Our target is Rpo5, a subunit of the DNA-directed RNA polymerase of archaea. The site we are looking at spans a helical region, neighbouring strands and the loops between them, with aromatic, aliphatic and charged side chains close together.

Here is the target sequence: MAKQKSVIKEHILLPEHVKLTDKEKEAVLKHYGIAQRQLPKIFKNDAAIAELDAKPGDIIKIIRNSPTAGQTIFYRGVTDV

And here is our starting design, a 76-residue minibinder: SGDDEGAFVIDVEYDKNGKPVAVTRKSAKGTTIYRDRATILRALRKYYEPEEYEELKKEPTTELIALVAFVLHPQQ

Folding the sequences together gives this model.
Amino acid sequence: MAKQKSVIKEHILLPEHVKLTDKEKEAVLKHYGIAQRQLPKIFKNDAAIAELDAKPGDIIKIIRNSPTAGQTIFYRGVTDV
Amino acid sequence: SGDDEGAFVIDVEYDKNGKPVAVTRKSAKGTTIYRDRATILRALRKYYEPEEYEELKKEPTTELIALVAFVLHPQQ
């Protein structure tokens, strides 16, 4: 359940979004043997990545810390459609 | 999303060429093996929007297995 309070506590509860470098992107795709087109998507204008200046084709790493599951990582491909 | 599914461990089985051929998810509630297409697709459905998922269903099973390992992300 979301426990997000107002602005003061939101950074603790919000997952971190990081744009991968080109080298990191290639490494992730190669490691799993997958293609960019196959990634779950996030719109380039999404508020969570607004400051990252993301472009279509970029990969966003999403890091969430959970009390029961520990750290979980997700990746999403940036799209403009 | 604030989704907290509880702890689990992921093992990935690879062939001799380094491609994933099965994924095993182990948790306190049991073990799921993602090898057949129906089980793989069911696991992937929650990570994609409906339109994305319809396109995903056109991919061969061998590529979908890699996507299961990817979305579950067994390694840091």
């Amino acid at each position: 359940m979301a426990k997000q309070k107002s602005v003061i506590k939101e950074h603790i509860l919000l997952p971190e979004h990081v744009k991968l470098t080109d080298k990191e992107k290639e490494a992730v795709l190669k490691h799993y043997g997958i293609a960019q087109r196959q990634l779950p998507k996030i719109f380039k204008n999404d508020a969570a990545i607004a400051e990252l200046d993301a472009k279509p084709g970029d990969i966003i790493k999403i890091i969430r810390n959970s009390p029961t599951a520990g750290q979980t990582i997700f990746y999403r491909g940036v799209t403009d459609v | 999303s604030g989704d907290d599914e509880g702890a689990f461990v992921i093992d990935v089985e690879y062939d001799k060429n380094g491609k994933p051929v099965a994924v095993t998810r182990k948790s306190a509630k049991g073990t799921t093996i993602y090898r057949d297409r129906a089980t793989i697709l069911r696991a992937l459905r929650k990570y994609y929007e409906p339109e994305e998922y319809e396109e995903l269903k056109k991919e061969p099973t061998t590529e979908l297995i890699a996507l299961v390992a990817f979305v579950l992300h067994p390694q840091q």

All the structures are computed, so every effect on binding is a prediction rather than a measurement. We compare each candidate with the working design, meaning the best one so far.

We begin with D11T, E59D and E63K. In the binder, strand residue D11 has no steady target contact, while loop residue E59 and E63 in helix 3 both form salt bridges with target R37. E63 also hydrogen-bonds to target Q38. Predicted binding is reduced, and we keep the starting design. The binder sits differently: D59 and K63 hydrogen-bond to target Q38, K63 also meets target G33 and I34, and T11 grazes target A69. Losing both salt bridges may explain the cost.

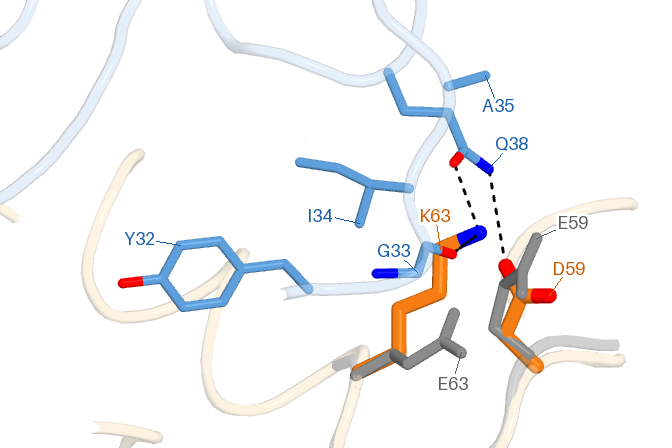
E63K and E59D near target Y32, G33, I34, A35 and Q38, with the old binder laid onto the new pose, old side chains gray, new ones orange and target residues blue. Dashes in these pictures mark polar contacts in a single prediction; only those that persist from model to model count as bonds in the text.

Now take E59D alone, which shortens one of the acids paired with target R37. This candidate scores below the working design and is set aside. D59 keeps the salt bridge and adds a hydrogen bond to target Q38, against which binder L56 now packs. These contacts do not explain the decline.

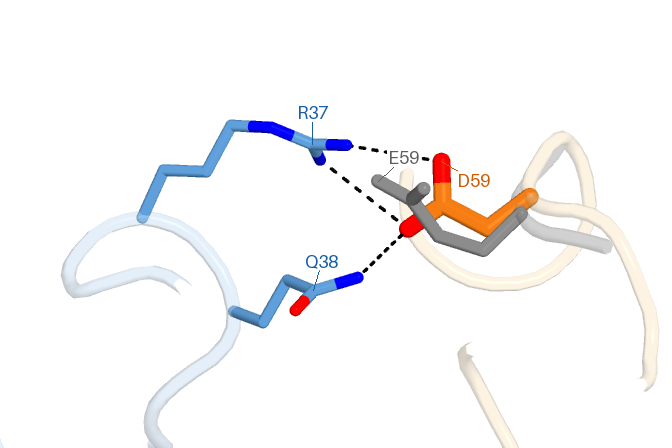
E59D beside target R37 and Q38.

Next come A7V, Y48R and L67R. Binder A7, in a loop, brushes target T68 and A69. Y48, in another loop, hydrogen-bonds to the backbone of target Q38 and rests on target L39 and P40, while L67 in helix 3 lies against target I34 and Q38. Predicted binding is sharply reduced, and the binder can no longer be placed reliably. Putting charges at two packing positions is a plausible cause, though we cannot separate the substitutions.

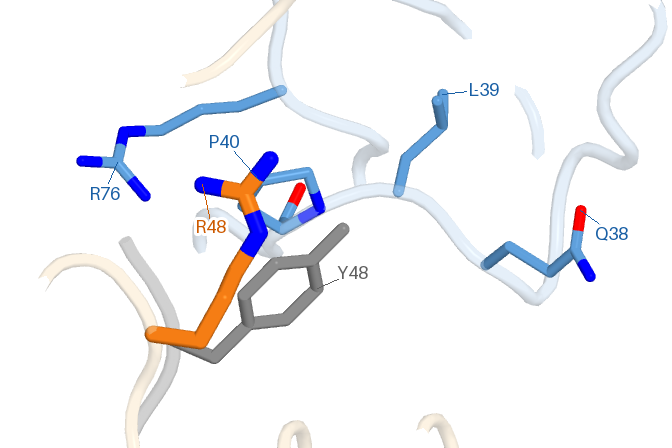
Y48R laid onto the earlier pose, with target Q38, L39, P40 and R76.

What about F70Y? This adds a hydroxyl to a ring in helix 3 that nestles among target V28, Y32, I34, L39 and Y75. The modelled interface deteriorates greatly. The tyrosine keeps most of those neighbours, trades target V28 for F74 and hydrogen-bonds to the backbone of target Y75. Elsewhere, binder E63 loses its salt bridge and binder A69 its packing against target Y32. Accommodating a polar group in this hydrophobic patch probably disturbs the seating of the helix.

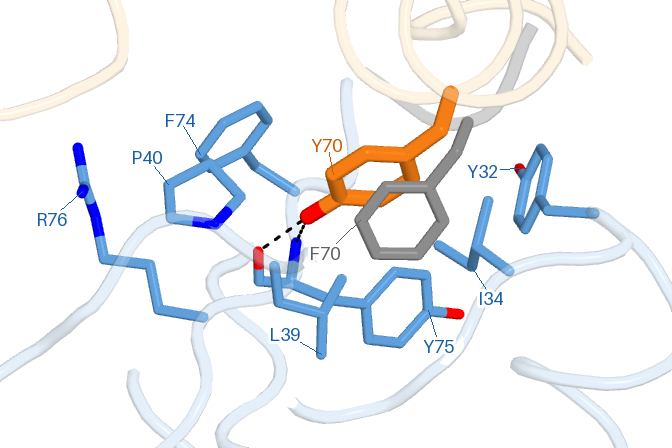
F70Y among target Y32, I34, L39, P40, F74, Y75 and R76.

Y48Q replaces the binder tyrosine that lies over target L39 and P40 and bonds to the target backbone at Q38. It is predicted to weaken binding severely, and no dependable pose emerges. Glutamine can still form hydrogen bonds, so the likely loss is the reach and flat packing surface of the ring.

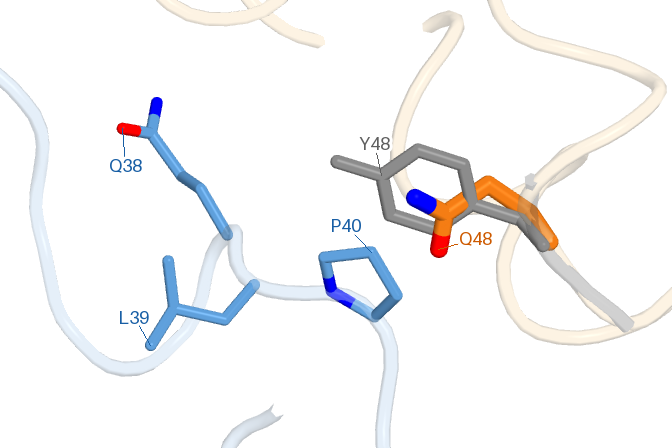
Y48Q laid onto the earlier pose, with target Q38, L39 and P40.

One position along, E49R reverses the charge of a loop residue with no steady target contact. Predicted binding is improved, and E49R enters the working design. The arginine hydrogen-bonds to the backbone of V81, at the end of the target chain, although binder E52 loses its bond to the backbone of target K41. The longer reach of arginine, and its ability to donate hydrogen bonds, may account for the gain.

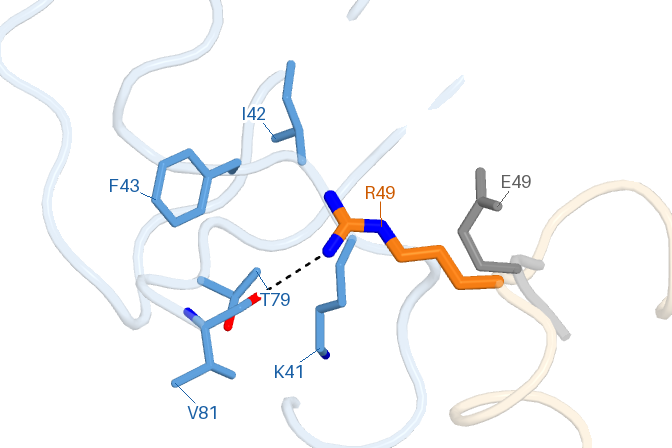
E49R with target K41, I42, F43, T79 and V81.

E63Q removes the charge from a helix 3 residue that, in the current model, hydrogen-bonds to target Q38. Predicted binding is essentially unchanged, so E63 stays. The glutamine bonds to and packs against target Q38 and reaches the backbone of target G33, while binder E59 gains a bond to target Q38. A neutral polar group seems sufficient here.

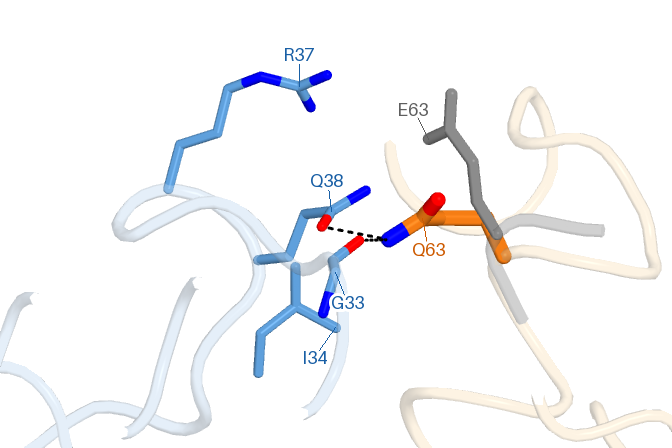
E63Q with target G33, I34, R37 and Q38.

We turn to E5M, Y48R and A66R. Binder loop residue E5 has no regular partner, Y48 engages target Q38, L39 and P40, and A66 in helix 3 skims target Y32 and I34. The combination is predicted to be highly damaging, and leaves the binder's placement uncertain. Losing the tyrosine could be enough, judging by Y48Q, though a bulky charge at position 66 may contribute.

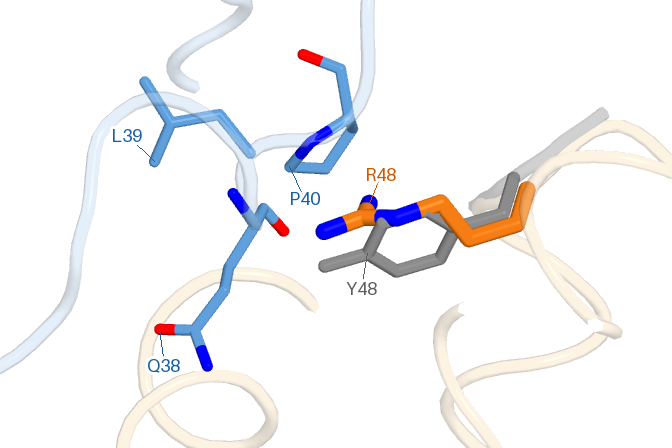
Y48R superimposed on the earlier pose, beside target Q38, L39 and P40.

Consider A66G, L67T and H73Q. In helix 3, A66 lightly meets target Y32 and I34, and L67 leans on target I34 and Q38. In the following loop, H73 hydrogen-bonds to target Y32 and packs against target Y32 and Y75. This candidate scores far below the working design, with no trustworthy pose to inspect. Glycine and threonine offer less hydrophobic surface and suit helices less well, which may matter alongside the loss of the histidine ring.

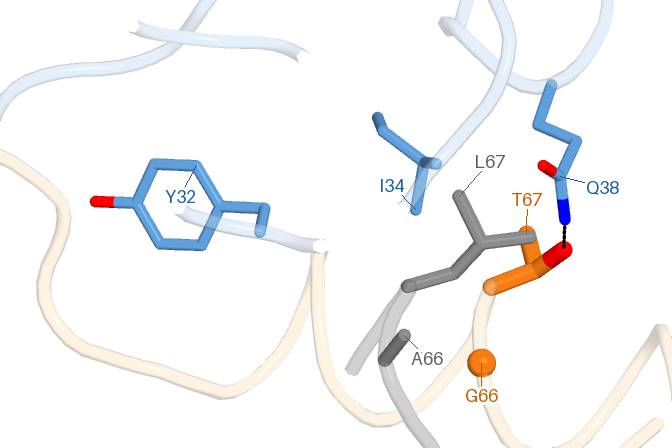
L67T and A66G with target Y32, I34 and Q38.

Near the binder's C-terminus, Q75K changes a loop residue that rests against target T72. The substitution is predicted to be tolerated, without a gain, and is not kept. Lysine lies against target Q71 instead, apparently exchanging one peripheral contact for a comparable one.

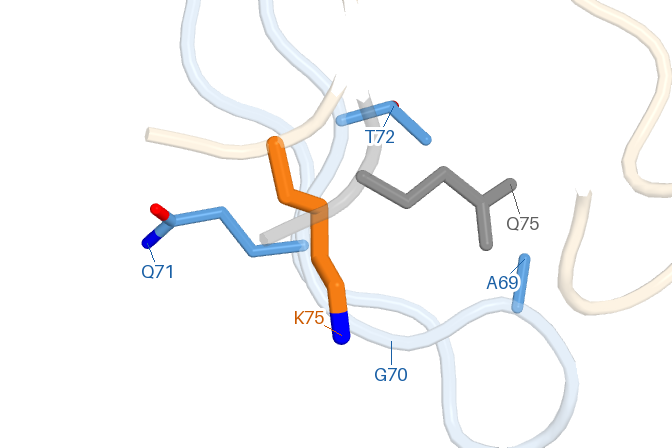
Q75K with target A69, G70, Q71 and T72.

The next candidate combines G2P, Y53I and E59D. Neither G2, in a binder loop, nor Y53, in helix 2, contacts the target consistently, while E59 pairs with target R37. The modelled interface improves, and all three are carried forward. P2 grazes target R76, I53 makes no steady contact, and D59 engages target R37 and Q38. Binder E52 regains its bond to the backbone of target K41, and binder L56 packs against target Q38. Since E59D alone was unfavorable in the starting design, the benefit presumably depends on its companions or on the R49 background.

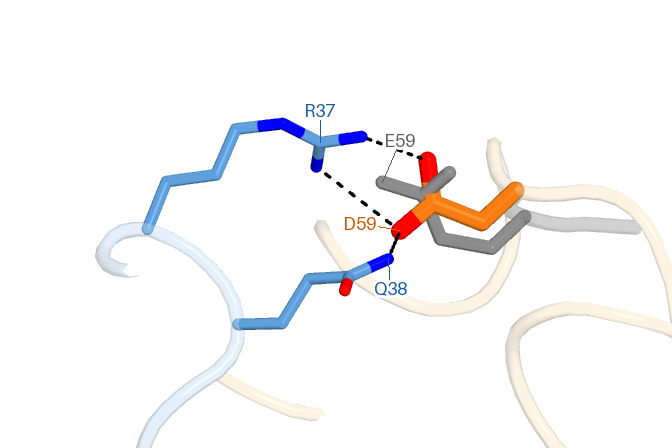
E59D with target R37 and Q38.

Now we have R49E, K57R and P74A. Binder R49 at this point only brushes target K41 and F43, K57 in helix 2 has no steady partner, and loop residue P74 skims target Y32, I73 and F74. Together they are predicted to weaken binding greatly. E49 and R57 make no lasting contact, while A74 forms a backbone-to-backbone hydrogen bond with target I73 and packs against target Y75. The pose shifts, and binder D59 loses its bond to target Q38, as E63 does with target R37 and Q38. Removing proline frees a backbone amide, which might draw the binder out of position, but undoing E49R may also count.

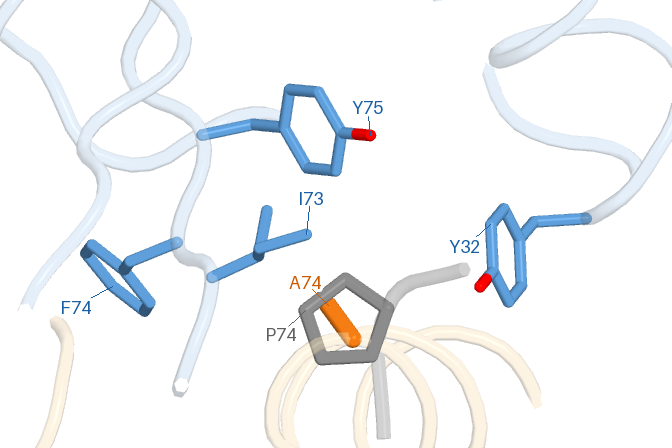
P74A with target Y32, I73, F74 and Y75.

P60S, T62S and A69I fall in helix 3 and the loop before it. Of the original binder residues, only A69 meets the target, lightly, at Y32. This set is predicted to be advantageous and joins the working design. The serines have no steady target contact, and I69 still just grazes target Y32, so the contacts offer no explanation and no single substitution can take the credit.

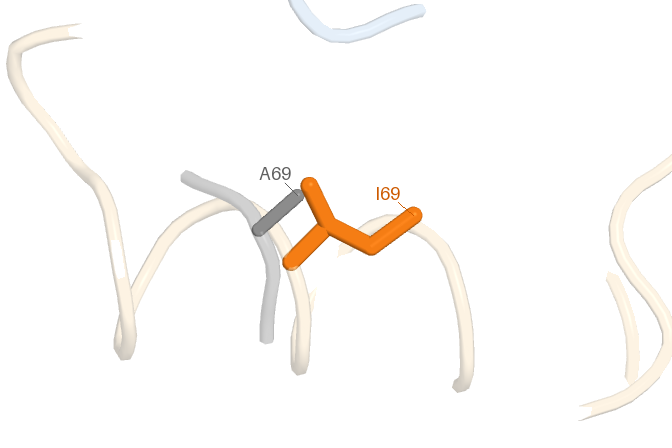
A69I, with no target residue close enough to draw.

K26R, in strand 2, comes with I40L and R42A, in helix 1. None of these binder positions has a regular partner on the target. Predicted binding stays about level, and we keep the working design. The replacements also make no steady contact, which probably explains the indifference.

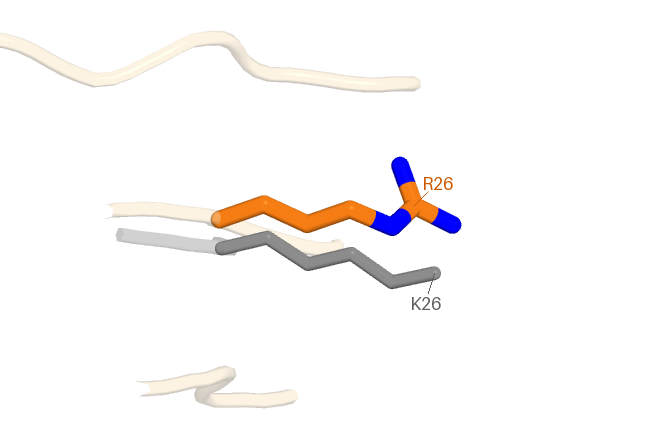
K26R, with no target residue within drawing range.

I65A trims a helix 3 side chain that makes no consistent target contact. It scores about the same as the working design and is not adopted. Alanine finds no partner either, suggesting that the interface does not depend on bulk at this position.

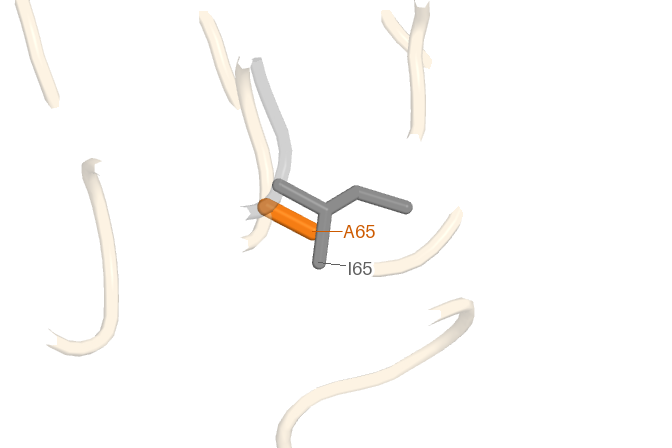
I65A, with no target residue near enough to show.

With R49I, H73E and Q76D, we alter three binder loop residues whose contacts are currently faint: R49 with target K41, F43 and T79, H73 with target Y32, and Q76 with target H31 and Y32. Predicted binding is effectively unchanged, and the working design stands. I49 and D76 have no steady contact, E73 brushes target H31 and Y32, and binder Q75 gains a hydrogen bond to target Y32. The arginine that helped earlier may be dispensable by now, or its loss may be offset.

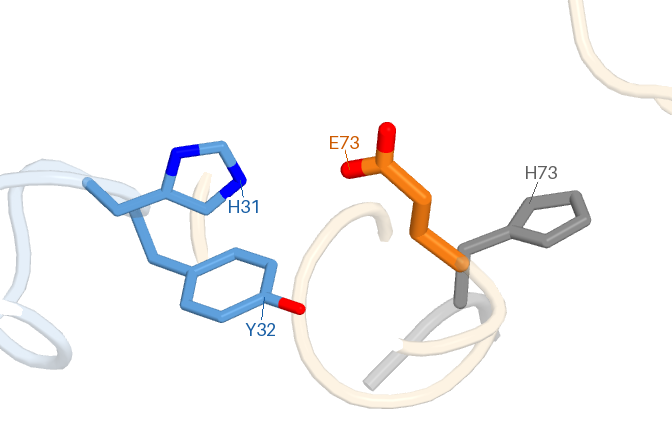
H73E beside target H31 and Y32.

I10L swaps one branched side chain for another in strand 1, at a position without steady target contact. The modelled interface neither improves nor deteriorates, so I10 remains. Leucine does not engage the target either, and presumably serves the fold similarly.

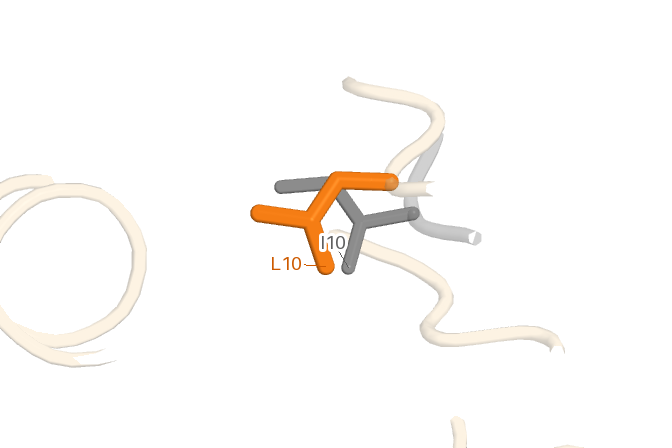
I10L, with no target residue close enough to appear.

Then we have V9T, R42A and E63Q. Binder V9, in strand 1, and R42, in helix 1, lack regular partners, while E63 now forms a salt bridge with target R37 and a hydrogen bond with target Q38. The set is predicted to be tolerated but brings no gain, and is not kept. T9 and A42 stay unengaged, and Q63 only grazes target R37 and Q38. Perhaps binder D59 supplies enough negative charge nearby.

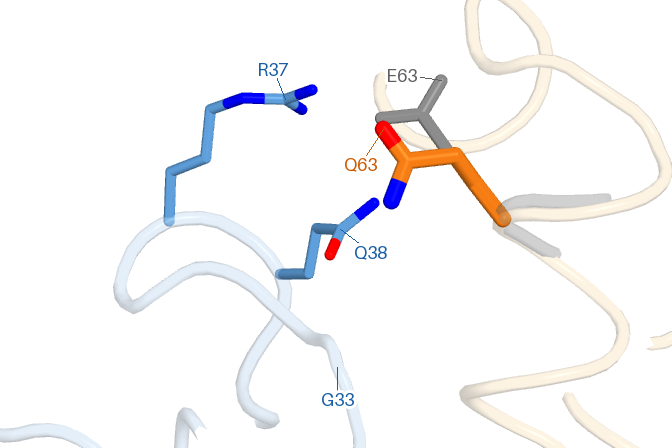
E63Q with target G33, R37 and Q38.

Our best design therefore carries G2P, E49R, Y53I, E59D, P60S, T62S and A69I. In predicted binding it scores far above the start, and its interface is modelled with confidence.

Here is its sequence: SPDDEGAFVIDVEYDKNGKPVAVTRKSAKGTTIYRDRATILRALRKYYRPEEIEELKKDSTSELIALVIFVLHPQQ

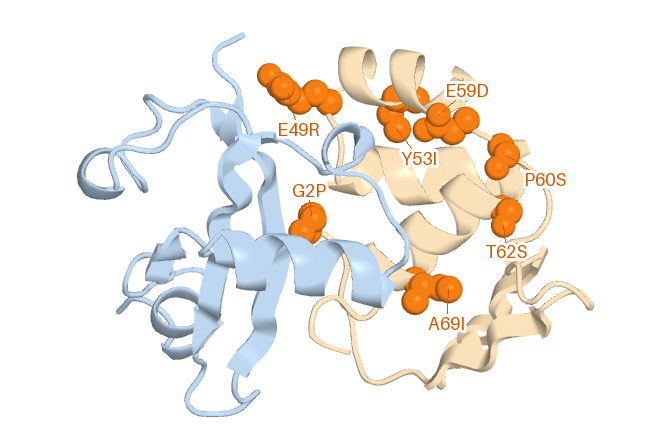
The whole final complex, with the target pale blue, the binder pale orange and side chains that differ from the start as orange spheres.

So what does this target want? The predictions favor an interface built around two binder aromatics. Keep phenylalanine at 70, against target Y32, I34, L39, P40, F74 and Y75, and tyrosine at 48, where it covers target L39 and P40 and bonds to the backbone of target Q38. Around them, the model has hydrophobic support from binder L67 on target I34 and Q38, L56 on target Q38, and Y47 and V71 on target F74, though none of these is tested alone.

At the polar edge, binder E52 holds the backbone of target K41, and binder D59 and E63 meet target R37 and Q38. The predictions favor an acid at 59, with aspartate coming out ahead only alongside other substitutions, and accept either glutamate or glutamine at 63. They argue against adding a hydroxyl at 70 or removing the ring at 48. Less directly, because the evidence comes from combinations, they also discourage lysine at 63, arginine or smaller residues at 66 and 67, and giving up the binder's proline at 74.